The surface that the binder covered was a largely hydrophobic stretch of β-sheet, bordered by loops and helices carrying charged side chains. It belonged to the target, an 8-oxo-dGTP diphosphatase from a Magnetococcales bacterium.

Target sequence: MNRPVVVVAAAWIEDDAGRTLLSQRRPGDSFGMHWEFPGGKLLADETPEAALIRELQEELGITVEDPQPWSFVSHGYETFHLLMLVFHCTRFTGLPEAREVHRFGWFDLEEMTRLEFPPADLPLLSRMIKEKKGSRLGGNDGGWSPGF

The starting design was an 83-residue minibinder: MAKLKDRKNEKKYDRLIKMAVEFAIAQAKQYNPDADEEEILKYASELFYLILKSSGNMSEEVAEKYKKKIYEELRKQLKEKKQ

Structure prediction before any mutation:
Amino acid sequence: MNRPVVVVAAAWIEDDAGRTLLSQRRPGDSFGMHWEFPGGKLLADETPEAALIRELQEELGITVEDPQPWSFVSHGYETFHLLMLVFHCTRFTGLPEAREVHRFGWFDLEEMTRLEFPPADLPLLSRMIKEKKGSRLGGNDGGWSPGF
Amino acid sequence: MAKLKDRKNEKKYDRLIKMAVEFAIAQAKQYNPDADEEEILKYASELFYLILKSSGNMSEEVAEKYKKKIYEELRKQLKEKKQ
Repeated sequence: MNRPVVVVAAAWIEDDAGRTLLSQRRPGDSFGMHWEFPGGKLLADETPEAALIRELQEELGITVEDPQPWSFVSHGYETFHLLMLVFHCTRFTGLPEAREVHRFGWFDLEEMTRLEFPPADLPLLSRMIKEKKGSRLGGNDGGWSPGF
Repeated sequence: MAKLKDRKNEKKYDRLIKMAVEFAIAQAKQYNPDADEEEILKYASELFYLILKSSGNMSEEVAEKYKKKIYEELRKQLKEKKQ
């Protein structure tokens, strides 16, 4: 693989009601006005966790605590390869503000299926659907569903 | 100077290996609780390689050099999760 690799740290931030915090990209940006899991590129010599904490503070004014590795997306574009490392975050401090994003919002899973996401974010939505559907339905059906 | 830089790189790589293994295990939990160690090792190795490539420290020699450490870390984390 000879294309440059861009590593992004992103977050599945969940509140007590099970809603997800998403941010909307600014008009004029690549995939402008699309919704996405908030985060950003790693800086030189930055760990993925440090990048996540920095980006969420910059974009939304919140500080996530104890982010847990959840999922990754490896996606090839024509000129670069994207590696997105996604953390699950259920603890944070601060109140979200739209600092470096167009908007933000809290969405339940059904609402999320109606939003436009960049292509690289779509597998995360699919995995989230499988995980929540399996947790709710698989346990009551008497059959074992892979939730991993 | 070169030895000190090598030691700092090894500490950085150890942290990256730990994280790559954590993500690989988390990914396997989402798809298949029966995923074997070889499959998870493939994920962890790919993640480590991609992270190194993004930082400009990429080489096949470095990735191959640390393959054994990735496997050892995977076995360690799988043991911890069974407890």

Two binder helices lay across this surface. On the first, Phe23 rested among the target's Pro69, Ser71, Leu85, Val86 and Phe87, while Gln27 hydrogen-bonded nearby. On the second, Leu47, Leu50 and Ile51 covered the target's Val5, Phe72, Leu83 and Leu85.

All structures and effects on binding came from computed models of the complex, and none was measured. Each mutant was made from, and compared with, the best design so far, called the template.

## Mutant 1

Met19Leu improved predicted binding. On the first helix, methionine had lain against the target's Pro48, Glu49 and Phe87, and leucine kept only Pro48 and Glu49 in this model. The contacts did not explain the gain, though a less flexible side chain may have helped. This mutant became the template.

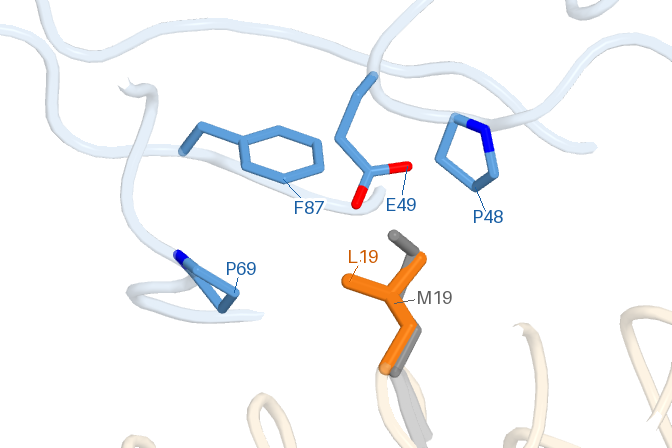
Met19Leu is shown near Pro48, Glu49 and Phe87, with the old side chain gray, the new one orange and target residues blue. Here and below, any dashes link polar atoms that lie close in one sampled model; the text follows the consensus of the predictions, so the two can differ.

## Mutant 2

Ala26Ser/Asp34Asn left predicted binding unchanged. Ser26 kept alanine's contact with the target's Trp70 and added hydrogen bonds to its backbone and to Arg127, perhaps only repaying the cost of taking polar groups out of water. Position 34, in a binder loop, had no lasting contact either way. Neither mutation was kept.

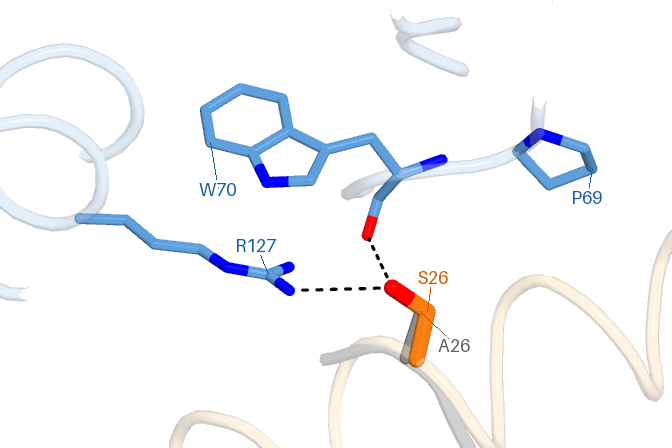
Ala26Ser is shown beside the target's Pro69, Trp70 and Arg127.

## Mutant 3

Leu50Tyr was predicted to impair binding. Leucine had spanned the target's Val5 and Leu83, whereas tyrosine kept only Val5, and the binder's Lys53 and Ser54 lost their contacts with that valine. The larger ring probably fitted this patch poorly. A new hydrogen bond from binder Asn57 to target Asp45 did not compensate, and leucine stayed.

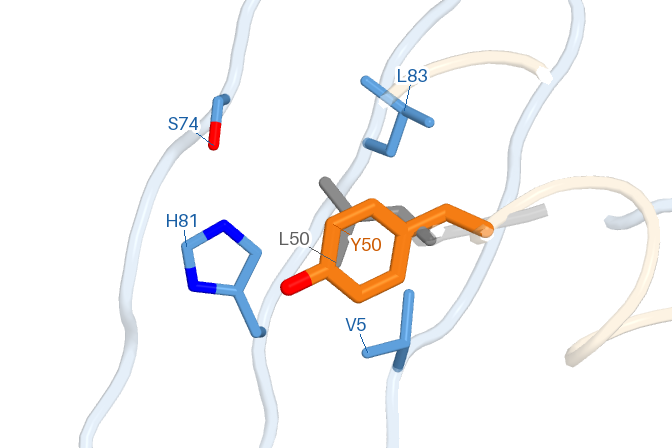
Leu50Tyr is shown among the target's Val5, Ser74, His81 and Leu83.

## Mutant 4

With Phe23Leu/Ile51Phe, predicted affinity was lower. Leu23 no longer reached the target's Val86 and Phe87, although Phe51 settled against Leu83 and Leu85, which isoleucine had only grazed. Losing the central ring was a plausible cause, but the mutations were not separated, and both were dropped.

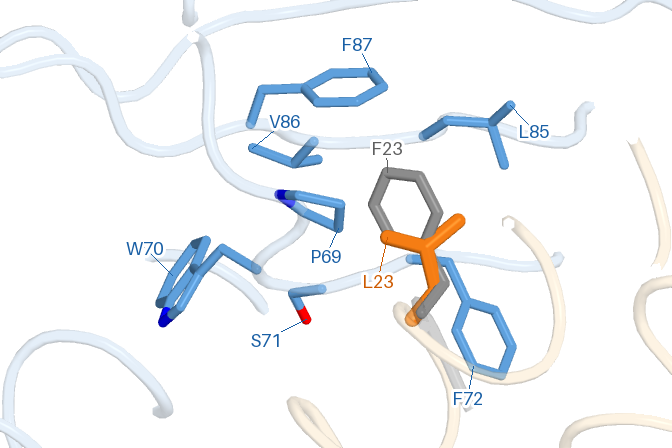
Phe23Leu is shown with the target's Pro69, Ser71, Leu85, Val86 and Phe87.

## Mutant 5

Tyr31Glu/Ser55Gln was predicted to be advantageous. Tyr31 had merely brushed the target's Lys130, while glutamate formed a salt bridge with Arg127 on that basic edge. On the second helix, Ser55 had lacked a stable contact, and glutamine just reached the target loop from Leu42 to Glu46. Either could have contributed, and both entered the template.

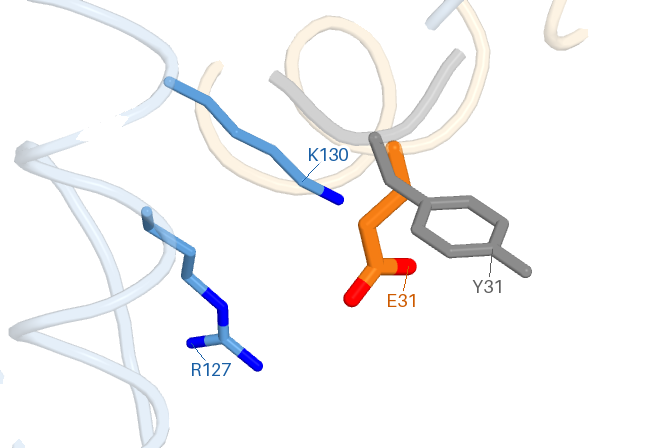
Tyr31Glu is shown near the target's Arg127 and Lys130.

## Mutant 6

Phe23Arg/Ser54Thr sharply reduced predicted binding. Phe23 had occupied the hydrophobic centre and Ser54 had touched the target's Val5, but the mutant could not be placed reliably, so its contacts were unknown. Burying a charge among nonpolar side chains was the likelier problem, though threonine could not be excluded. The template stood.

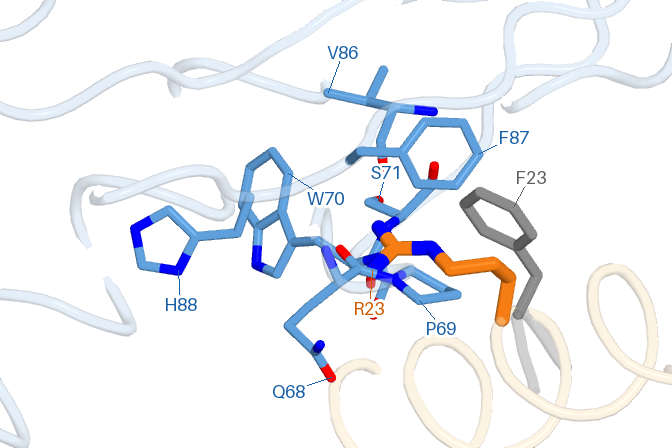
Phe23Arg is overlaid on the template's pose, near the target's Pro69, Trp70, Val86 and Phe87.

## Mutant 7

Lys29Leu made no appreciable difference to predicted binding. Neither side chain at this first-helix position engaged the target consistently, so the added hydrophobic surface presumably had nothing to cover. Lysine stayed.

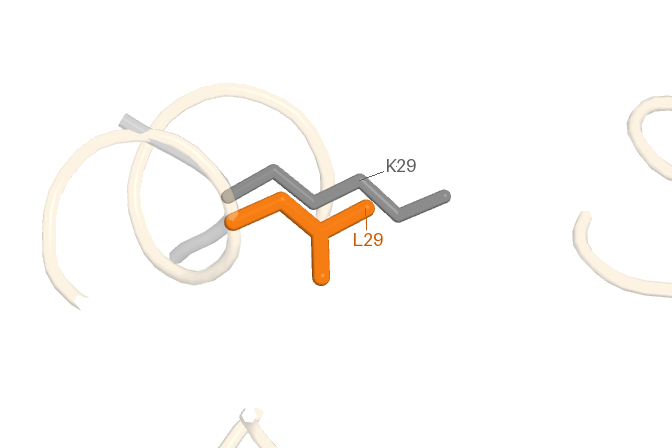
Lys29Leu is shown with no target residue close enough to draw.

## Mutant 8

Lys12Glu/Ile51Asn was predicted to be damaging. Lys12 had formed a salt bridge with Asp45 in a target loop, and glutamate put two negative charges together instead. Ile51 had rested on the target's Leu85, while the polar asparagine only skimmed Val7, Leu83 and Leu85. Both changes were plausible causes, and neither was kept.

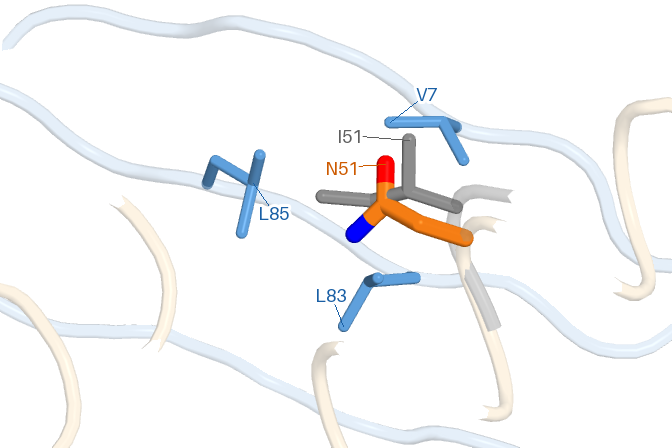
Ile51Asn is shown facing the target's Val7, Leu83 and Leu85.

## Mutant 9

Leu19Val was predicted to be tolerated, without gain. In the current template, leucine touched the target's Pro48, Glu49 and Phe87, and valine kept only Pro48. Elsewhere, the binder's Ser54 gained target Val7, Leu16 lost target Pro48, and Glu31 lost its salt bridge. This suggested that the lost contacts were not essential. Leucine remained.

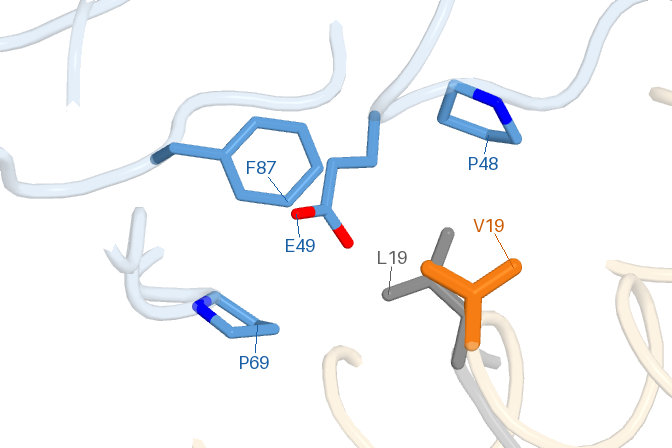
Leu19Val is shown with the target's Pro48, Glu49, Pro69 and Phe87.

## Mutant 10

Predicted binding was reduced by Glu22Asp/Leu47Phe. Both acids at position 22 lay against the target's Pro69. Phe47 kept leucine's contact with target Phe72 but exchanged Leu83 for Leu85, while the binder's Phe23 and Ile51 picked up Phe72 and Leu83, respectively. The bulky ring may have rearranged the packing unfavourably. The pair was set aside.

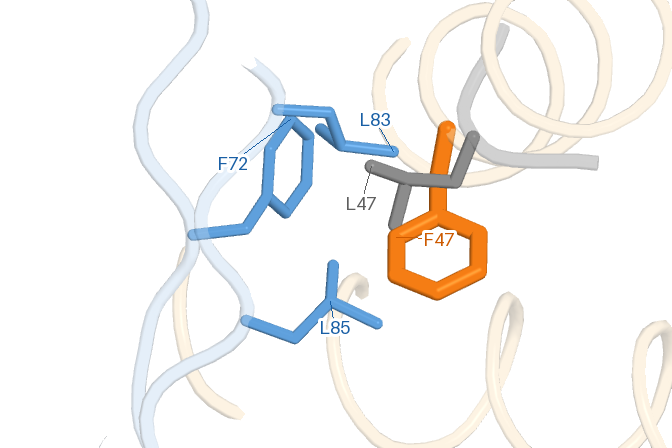
Leu47Phe is shown against the target's Phe72, Leu83 and Leu85.

## Mutant 11

After Gln27Ser/Glu46Asn, predicted affinity was about the same. Ser27 still touched the target's Phe72 but lost glutamine's hydrogen bonds to Ser71, Arg127 and the Phe72 backbone. A new bond from binder Gln30 to target Ser71 may have partly compensated. The binder's position 46 gave up only a faint contact with target Ser74. The template was retained.

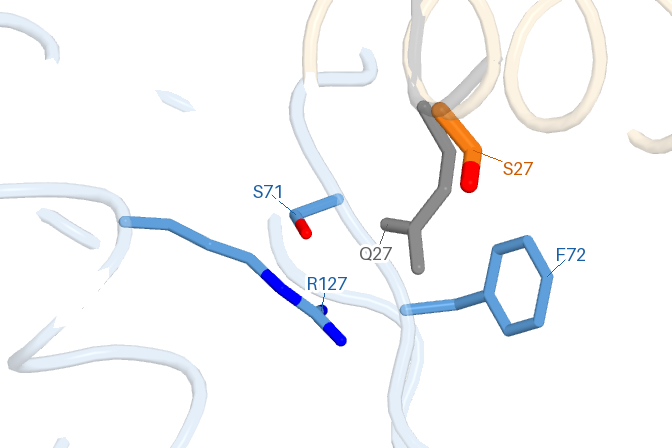
Gln27Ser is shown beside the target's Ser71, Phe72 and Arg127.

## Mutant 12

The charge reversals Glu22Arg/Lys53Glu were predicted to be neutral. Position 22 still leaned on the target's Pro69, adding a hydrogen bond to Gln68, and position 53 still leaned on target Val5. These contacts probably depended more on the side chains' carbon stems than on their charges. Neither mutation was adopted.

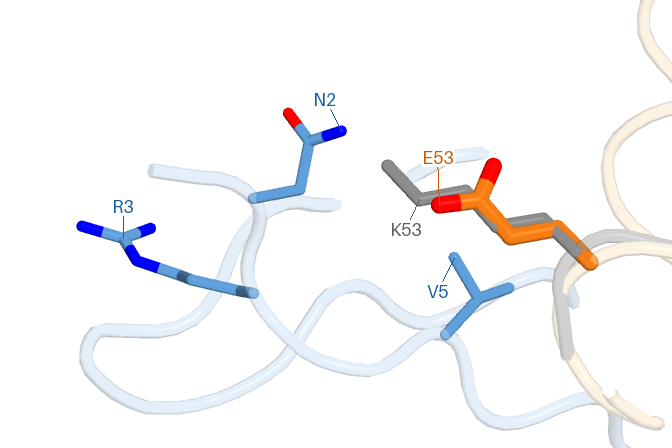
Lys53Glu is shown near the target's Asn2, Arg3 and Val5.

## Mutant 13

Predicted binding was unchanged with Lys53Tyr. Tyrosine preserved the contact with target Val5 and hydrogen-bonded to the Met1 backbone, while binder Gln55 bonded to the backbone of target Leu43. Such peripheral bonds may have offered little over bonds to water. Lysine stayed.

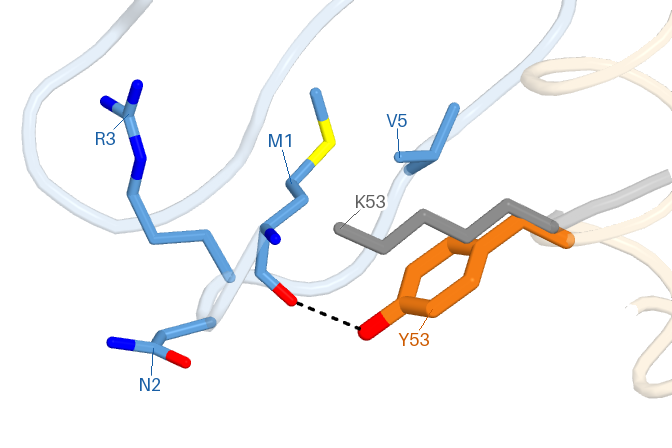
Lys53Tyr is shown with the target's Met1, Asn2, Arg3 and Val5.

## Mutant 14

Glu46Tyr/Leu47Phe lowered predicted affinity. Tyr46 pressed against the target's Ser74 and hydrogen-bonded to it, where glutamate had hardly reached. Phe47 again traded target Leu83 for Leu85, and binder Leu19 lost target Phe87. Two setbacks sharing Phe47 pointed to that ring, although it was never tested alone. The mutant was discarded.

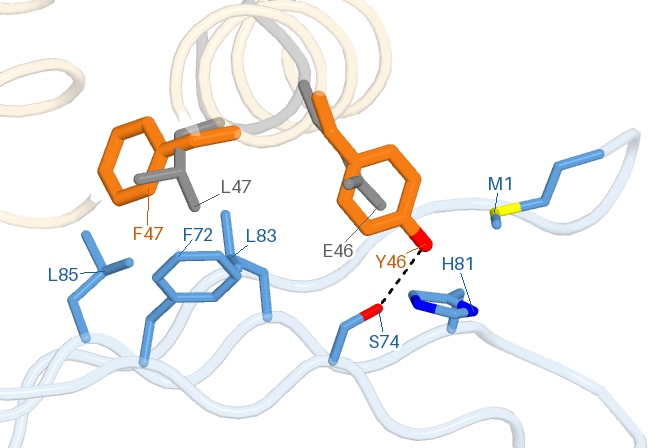
Glu46Tyr/Leu47Phe is shown with the target's Phe72, Ser74, Leu83 and Leu85.

## Mutant 15

Leu19Lys/Phe23Tyr was predicted to be severely damaging. The original residues had together covered the target from Pro48 across Phe87 to Pro69, and no trustworthy arrangement emerged for the mutant. A charge, a hydroxyl or both were probably unwelcome on this nonpolar surface. Neither mutation went forward.

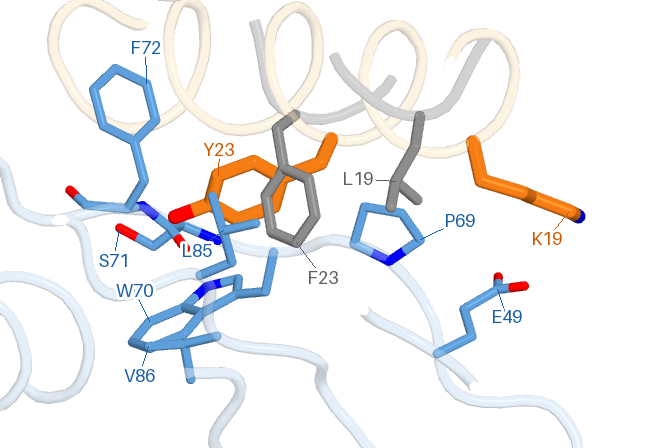
Leu19Lys/Phe23Tyr is overlaid on the template's pose, near the target's Glu49, Pro69, Ser71 and Leu85.

## Mutant 16

Glu46Lys left predicted affinity where it was. The binder's glutamate had only brushed target Ser74, and lysine found no regular partner, so charge seemed to matter little here. Glutamate was retained.

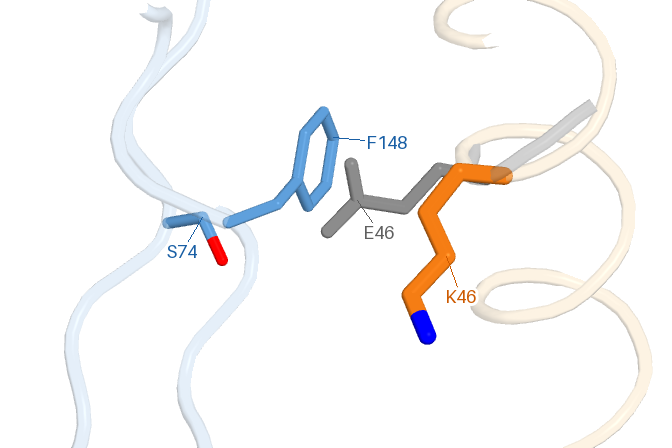
Glu46Lys is shown with the target's Ser74 and Phe148.

## Mutant 17

Arg15His was predicted to be tolerated, with no advantage. Arginine, on the first helix, had scarcely met the target's Thr47, whereas histidine sat against it and hydrogen-bonded to Glu49. The contacts did not explain the lack of benefit, and arginine stayed.

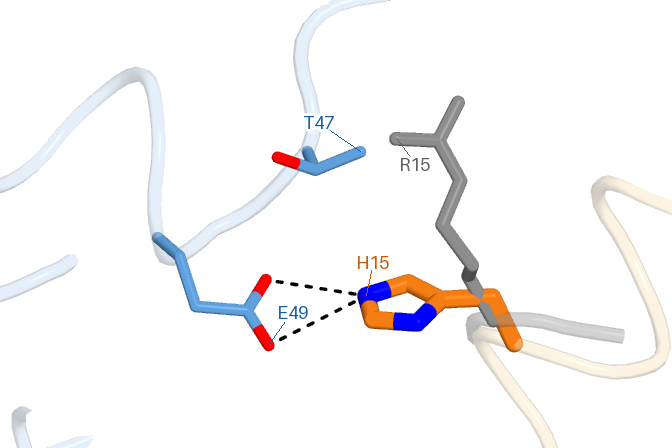
Arg15His is shown beside the target's Thr47 and Glu49.

## Mutant 18

With Gln30Phe/Leu47Ile, predicted affinity was higher. Gln30 had touched the target's Trp70 and bonded to its backbone. Phenylalanine instead lay against Arg127, Lys130 and Glu131 on a target helix, whose long side chains could offer a ring some nonpolar surface. Ile47 kept leucine's contacts with target Phe72 and Leu83. Meanwhile, the binder's Glu46 gained a hydrogen bond to target Ser74, and Glu31 lost its salt bridge. The new aromatic packing was an appealing explanation, but neither mutation was isolated. Both joined the template.

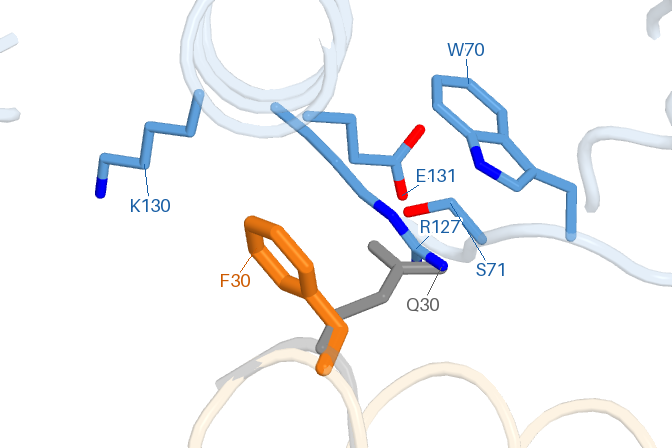
Gln30Phe is shown with the target's Trp70, Arg127, Lys130 and Glu131.

## Mutant 19

Ala26Asn did not appreciably alter predicted binding. Asparagine kept the contact with target Trp70 and added a hydrogen bond to Arg127, while binder Phe23 also reached Trp70. As with serine here, extra polar bonding seemed to bring no net benefit, and alanine stayed.

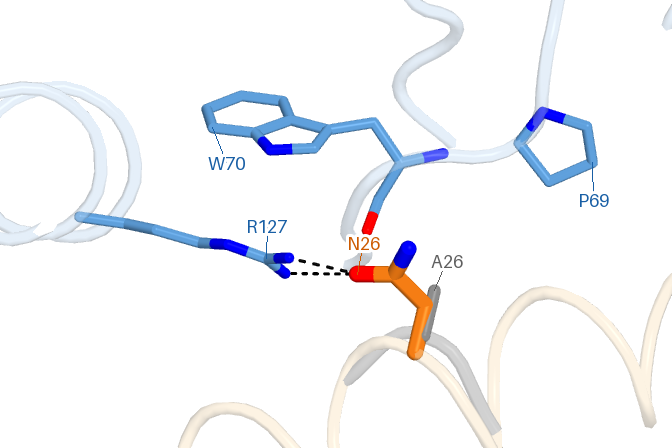
Ala26Asn is shown near the target's Pro69, Trp70 and Arg127.

## What the predictions favoured

The best design overall was mutant 18: MAKLKDRKNEKKYDRLIKLAVEFAIAQAKFENPDADEEEILKYASEIFYLILKSQGNMSEEVAEKYKKKIYEELRKQLKEKKQ

It carried Met19Leu/Gln30Phe/Tyr31Glu/Leu47Ile/Ser55Gln, and its predicted binding was greatly improved over the starting design, with a confidently modelled interface.

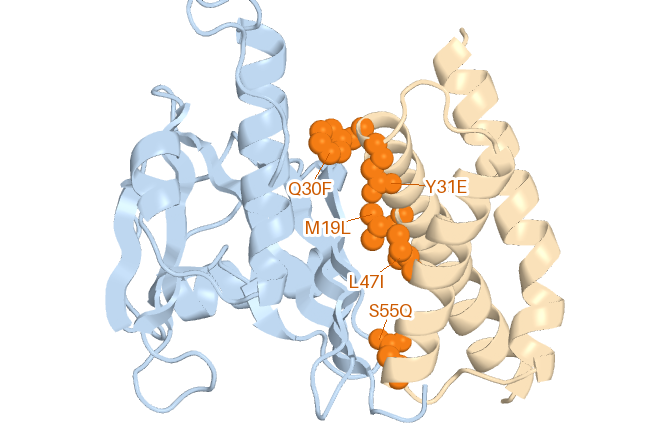
The final complex is shown with the target pale blue, the binder pale orange and the side chains changed from the start as orange spheres.

The predictions favoured a hydrophobic centre with side chains of matching size. On the binder's first helix, that meant phenylalanine at 23, over the target's Pro69 and Leu85 to Phe87, with leucine or valine at 19 beside target Pro48. On the second, it meant isoleucine or leucine at 47, leucine at 50 and isoleucine at 51, covering the target's Val5, Val7, Phe72 and Leu83.

Around that centre, the favoured binder placed Phe30 against the target helix bearing Arg127, and Lys12 opposite target Asp45. Binder Glu31 and Gln55 were advantageous as a pair, although in the final model the Glu31 salt bridge was absent and Gln55 bonded to the backbone of the target's Glu46. Binder positions 15, 22, 26, 27, 29, 34, 46 and 53 each accepted a substitution, and extra hydrogen bonds alone generally earned nothing.

The predictions argued against charged or polar groups at binder positions 19, 23 and 51, a smaller residue at 23, aromatic rings at 47, 50 and 51, and an acid at 12. Of these warnings, only the one against tyrosine at 50 rested on a single mutation, and the rest were inferred from pairs.